The target is a GntR family DNA-binding transcriptional regulator from Micromonospora.

Target sequence: MATAIAREGSTEQASGASRVAAVLRRRMMEGQLKSGEFLREARLVEDLSVSRNTLREGFRLLTQERLVVYEANRGVRVRTLGPDDVHDIYQMRRVLELGAIENAGPSLTEPGMLAQVDAAVRDGYAYAYRGMWSAVGTANMEFHVAIVRLAGSERLTVAAESLLTEMRLAFGAVEDLQPFHEPYLETNERISELLRAGDTGQASREMAVYLERAQRQLLAATTP

Starting binder sequence: MTRNEHIPSRFIRHMLAVGAWLRVNPGNVDPEDVAARALREHLGFTPAEARQAVAEELARMARE

All structures and binding outcomes described here are predicted from models of the complex, not measured.

## Step 1: Ile7 and Ala17

The binder's isoleucine 7 is changed to alanine, and alanine 17 to phenylalanine. In its first helix, Ile7 packs against target Tyr125, Ala128 and Tyr129, while Ala17 only grazes target Arg196. Predicted binding is sharply reduced, so the starting design remains the incumbent, the best so far. The variant has no reliable modeled placement. Lost hydrophobic packing at 7 or crowding at 17 could be responsible.

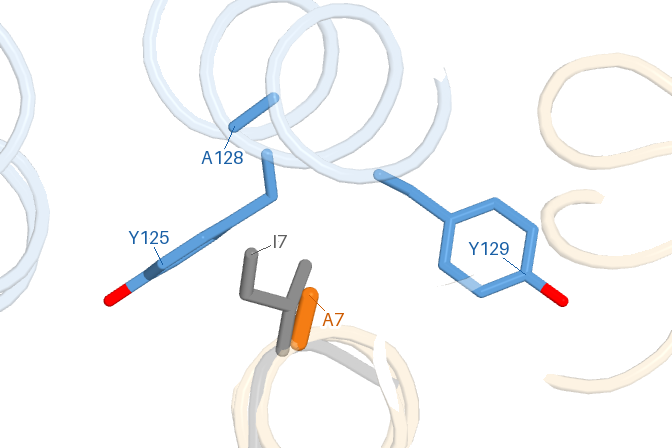
Isoleucine 7 to alanine, overlaid on the incumbent's pose near target Tyr125, Ala128 and Tyr129, with the old side chain gray, the new one orange and target residues blue. These views use one predicted model apiece and draw its polar contacts as dashes; the description keeps to bonds found in a majority of the models.

## Step 2: His6, Ile7 and Phe11

This step changes histidine 6 to isoleucine, isoleucine 7 to proline and phenylalanine 11 to tyrosine. His6 hydrogen-bonds to target Glu186, Ile7 meets the target's tyrosines, and Phe11 lies against target Arg122 and Tyr125. The variant scores far below the incumbent and is dropped. Its docking is uncertain. Isoleucine cannot supply the hydrogen bond and proline may distort the helix, but no single change can be blamed.

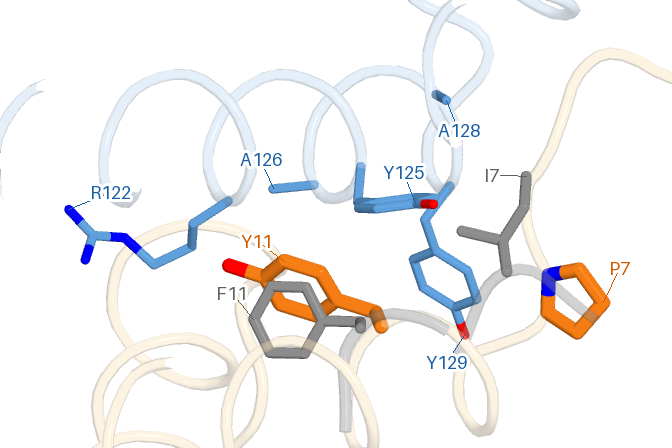
Phenylalanine 11 to tyrosine and isoleucine 7 to proline, with target Arg122, Tyr125 and Tyr129.

## Step 3: Ala36

In the binder's second helix, alanine 36 to glutamine replaces a residue with no stable target contact. The change is predicted to be neutral and is not kept. Gln36 also makes no lasting contact, which probably explains the tolerance. Elsewhere, binder Trp21 picks up target Pro111, and binder His42 loses its hydrogen bond to target Arg122.

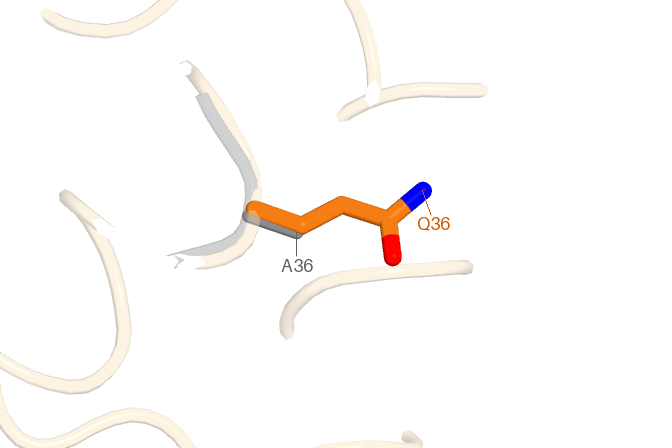
Alanine 36 to glutamine, with no target residue near enough to show.

## Step 4: Leu43

Leucine 43 to tyrosine alters a second-helix residue that rests on target Ala126 and Tyr129. This is predicted to weaken binding greatly, and the incumbent stands. No dependable pose emerges. The long, rigid ring may not fit the space that leucine fills.

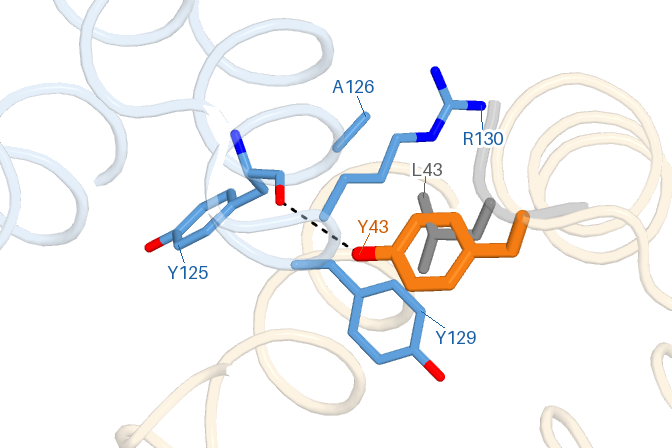
Leucine 43 to tyrosine beside target Ala126, Tyr129 and Arg130.

## Step 5: Arg3, His14 and Leu43

The changes are arginine 3 to glycine, histidine 14 to arginine and leucine 43 to glycine. Arg3 forms a salt bridge with target Glu182, and Leu43 covers target Ala126 and Tyr129. His14 hydrogen-bonds to the backbone of target Asp118 and packs among Asp118, Val121, Arg122 and Glu189. The variant is expected to be a much weaker binder and is discarded. It cannot be placed with confidence. The glycines remove contacting side chains and may loosen the helices, while arginine may fit the histidine's site poorly.

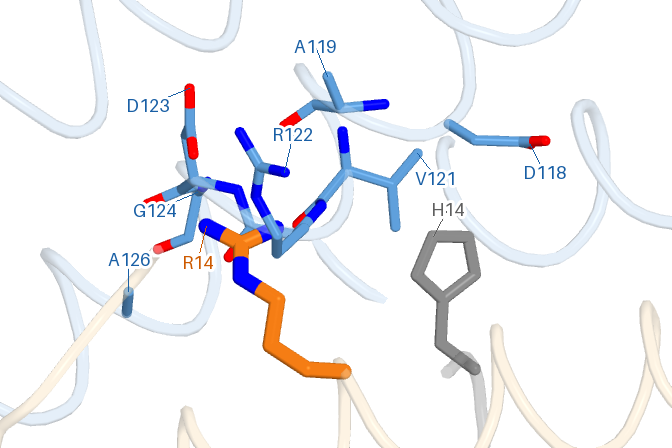
Histidine 14 to arginine, overlaid on the incumbent's pose near target Asp118, Val121 and Arg122.

## Step 6: Ile7 and Phe45

Next come isoleucine 7 to leucine and phenylalanine 45 to leucine. Both original residues touch target Tyr129, Phe45 from a binder loop. The pair is predicted to be strongly deleterious and is rejected. The binding geometry is unresolved. Both positions remain hydrophobic, which suggests that shape matters at one or both.

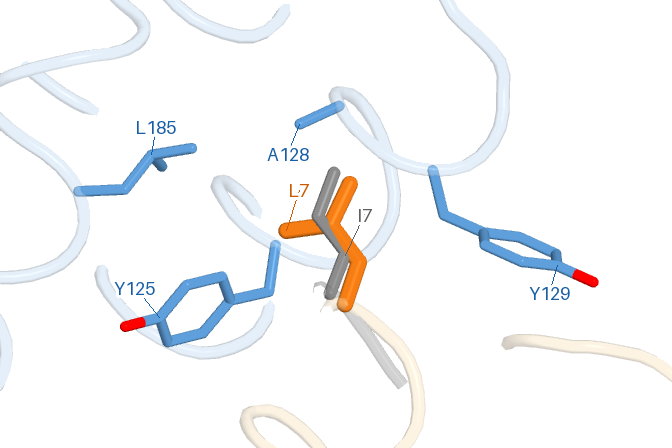
Isoleucine 7 to leucine among target Tyr125, Ala128, Tyr129 and Leu185.

## Step 7: Leu43

Leucine 43 to isoleucine moves the branch point of the side chain lying on target Ala126 and Tyr129. Predicted binding is reduced, so leucine stays. Ile43 touches the same residues, but binder Phe45 loses target Tyr129, while binder Arg3 and Phe11 gain packing on target Glu182 and Ala126, respectively. Branching closer to the backbone may disturb the fit around the tyrosine.

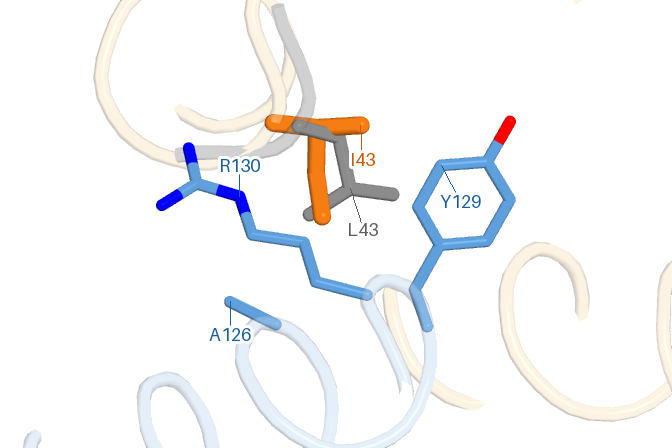
Leucine 43 to isoleucine beside target Ala126, Tyr129 and Arg130.

## Step 8: His6 and His14

This step combines histidine 6 to tyrosine with histidine 14 to valine. The histidines hydrogen-bond to target Glu186 and the Asp118 backbone, respectively. The result scores well below the incumbent and is set aside. Without a trustworthy pose, the cause is open: valine cannot replace the hydrogen bond at 14, and tyrosine may be too long at 6.

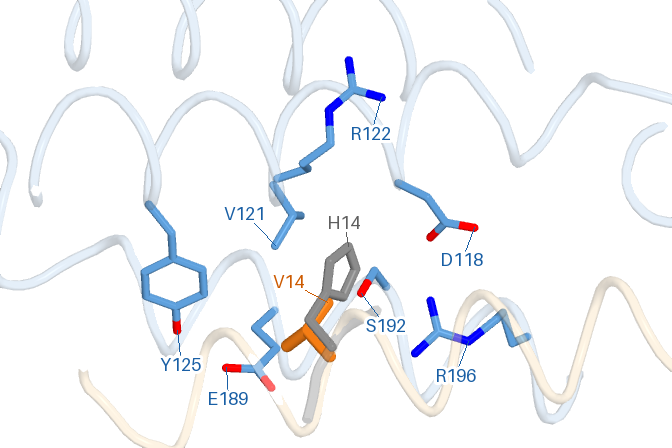
Histidine 14 to valine, overlaid on the incumbent's pose near target Asp118, Val121, Arg122 and Glu189.

## Step 9: Phe11 and His42

Phenylalanine 11 to arginine is paired with histidine 42 to serine. Both original rings pack against target Arg122, and His42 also hydrogen-bonds to it. A much weaker binder is expected, and neither change is retained. The models settle on no clear complex. Removing both rings and putting a positive charge beside the target's arginine plausibly undermines this site.

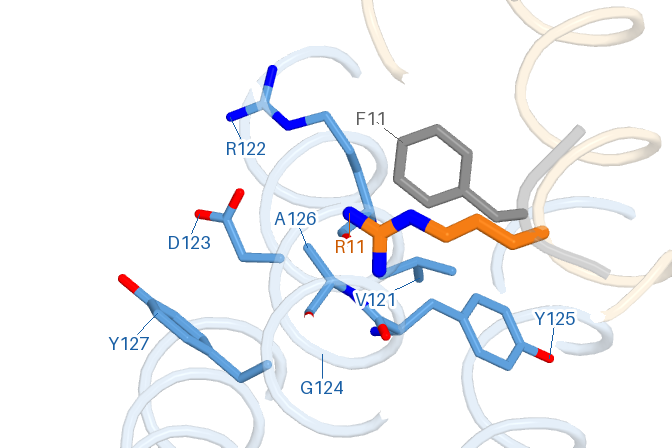
Phenylalanine 11 to arginine, overlaid on the incumbent's pose near target Arg122, Tyr125 and Ala126.

## Step 10: Leu43

Leucine 43 to glutamate puts a charge in place of the nonpolar contact with target Ala126 and Tyr129. Predicted binding falls steeply, leaving the incumbent in place. No convincing pose is found, and burying a carboxylate here would probably be costly. With the tyrosine and isoleucine results, this suggests that the site needs both leucine's hydrophobicity and its shape.

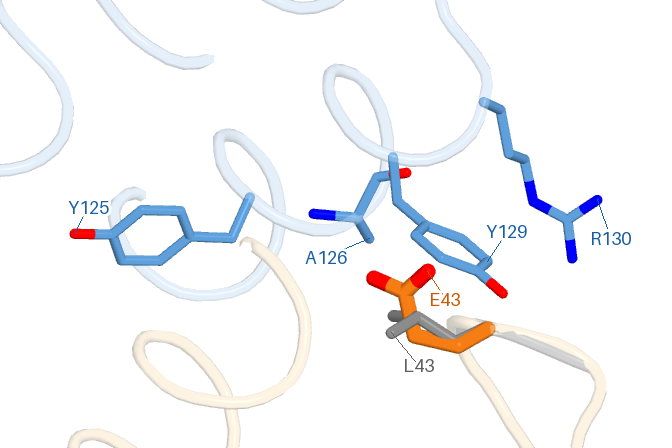
Leucine 43 to glutamate beside target Ala126, Tyr129 and Arg130.

## Step 11: Arg10, His14 and Ala17

Here the changes are arginine 10 to methionine, histidine 14 to arginine and alanine 17 to glycine. Arg10 lies on target Tyr125 and forms a salt bridge with Glu189. His14 sits against target Asp118 and its neighbors, and Ala17 brushes target Arg196. The combination is predicted to be highly deleterious and is abandoned. Its placement is unreliable. Methionine cannot form the salt bridge, and the other changes may impair packing or helix stability.

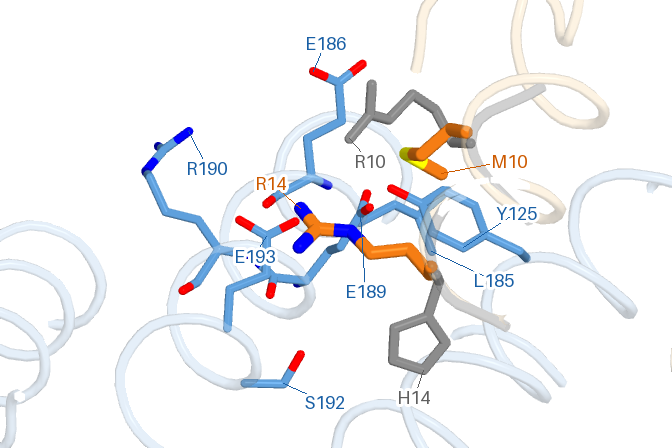
Histidine 14 to arginine and arginine 10 to methionine, overlaid on the incumbent's pose near target Tyr125, Glu186 and Glu189.

## Step 12: Ala17 and Trp21

Alanine 17 to serine is combined with tryptophan 21 to tyrosine. Ala17 scarcely reaches target Arg196, while Trp21 packs against target Leu114 and Arg196. Predicted binding is greatly improved, and this variant becomes the incumbent. Ser17 hydrogen-bonds to Arg196. Tyr21 preserves the tryptophan's packing partners and adds a hydrogen bond to the backbone of target Leu108. The new hydroxyl groups probably help secure this end of the helix, though their contributions cannot be separated.

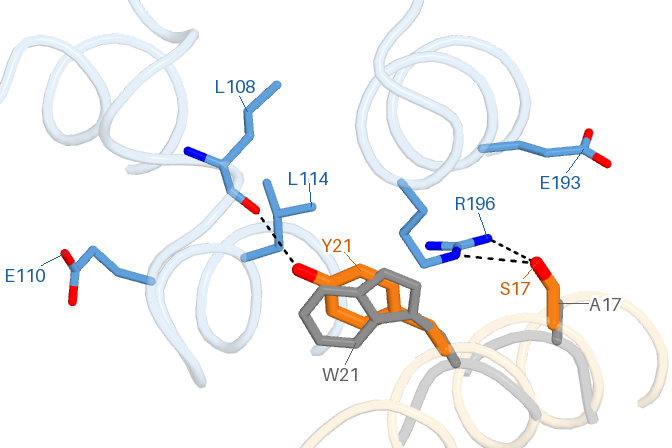
Tryptophan 21 to tyrosine and alanine 17 to serine, with target Leu108, Leu114 and Arg196.

## Step 13: Pro8

Proline 8 to leucine changes a first-helix residue that touches target Tyr129. It is predicted to strengthen binding and joins Ser17 and Tyr21 in the new incumbent. Leu8 still meets Tyr129. Binder Asn4 now packs against that tyrosine and hydrogen-bonds to its backbone, and binder Phe11 reaches target Ala126. Replacing proline restores a backbone NH, which may let the helix seat more closely.

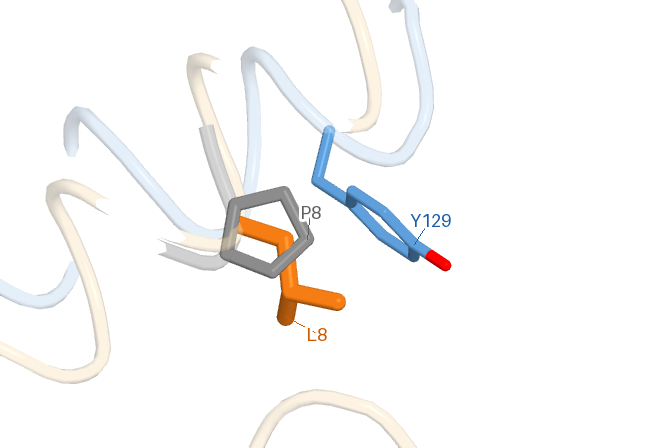
Proline 8 to leucine against target Tyr129.

## Step 14: His42

Histidine 42 to phenylalanine exchanges a ring that both packs against and hydrogen-bonds to target Arg122. Predicted binding is essentially unchanged, and the incumbent keeps histidine. Phe42 retains the packing without the hydrogen bond, suggesting that a ring against the arginine is enough here.

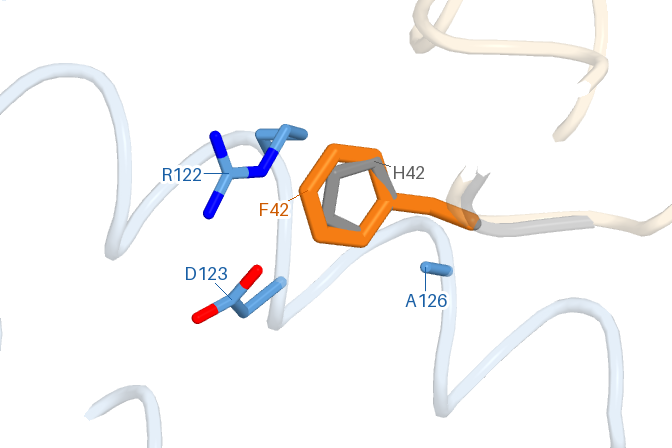
Histidine 42 to phenylalanine near target Arg122, Asp123 and Ala126.

## Step 15: Val24, Pro26 and Glu32

The changes are valine 24 to glutamine in the first helix, proline 26 to glycine in the connecting loop and glutamate 32 to arginine in the second helix. None of the original residues steadily touches the target. The variant scores above the incumbent, and all three changes are kept. The new residues make no steady target contact either, so contacts do not explain the gain.

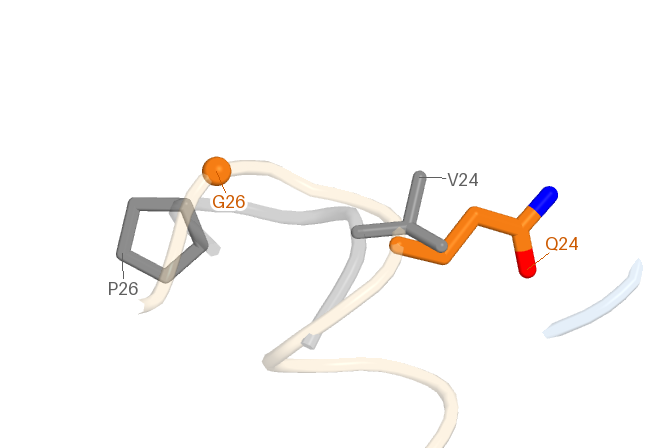
Proline 26 to glycine and valine 24 to glutamine, with no target residue near enough to show.

## What the predictions favor

The best design carries Leu8, Ser17, Tyr21, Gln24, Gly26 and Arg32. It has a confidently modeled interface and is expected to be a much stronger binder than the starting design.

Final binder sequence: MTRNEHILSRFIRHMLSVGAYLRQNGGNVDPRDVAARALREHLGFTPAEARQAVAEELARMARE

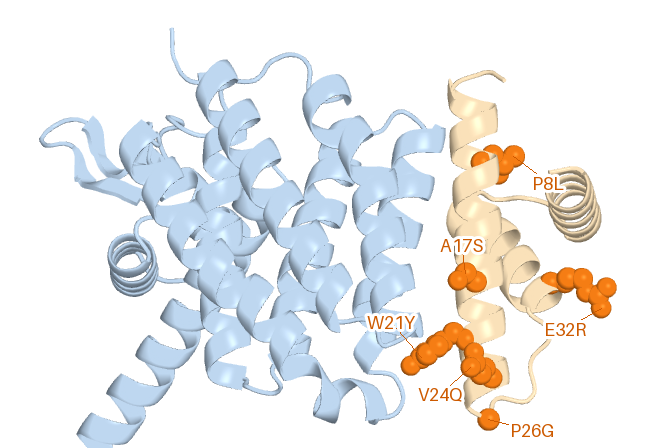
The final complex, with the target pale blue, the binder pale orange and side chains that differ from the start as orange spheres.

The predictions favor closely fitted hydrophobic side chains around target Tyr125, Ala126 and Tyr129, supplied by binder Ile7, Leu8, Phe11 and Leu43. Binder Phe11 and Met15 also pack on target Arg122, as does either histidine or phenylalanine at 42.

Polar contacts run along the binder's first helix. Arg3, His6 and Arg10 pair with target Glu182, Glu186 and Glu189, respectively, and His14 hydrogen-bonds to the target's Asp118 backbone. Near target Arg196, the favored pair is a small hydroxyl-bearing residue at 17 and tyrosine at 21. In the final model both still contact Arg196, although Tyr21's contacts with target Leu108 and Leu114 do not persist.

The models disfavor proline at 8 and, at 43, an aromatic, acidic or differently branched replacement for leucine. Every variant altering binder position 6, 7, 11 or 14 also fares much worse. Those changes always come in combination, so the original residues are prudent to keep, though none is shown to be individually essential.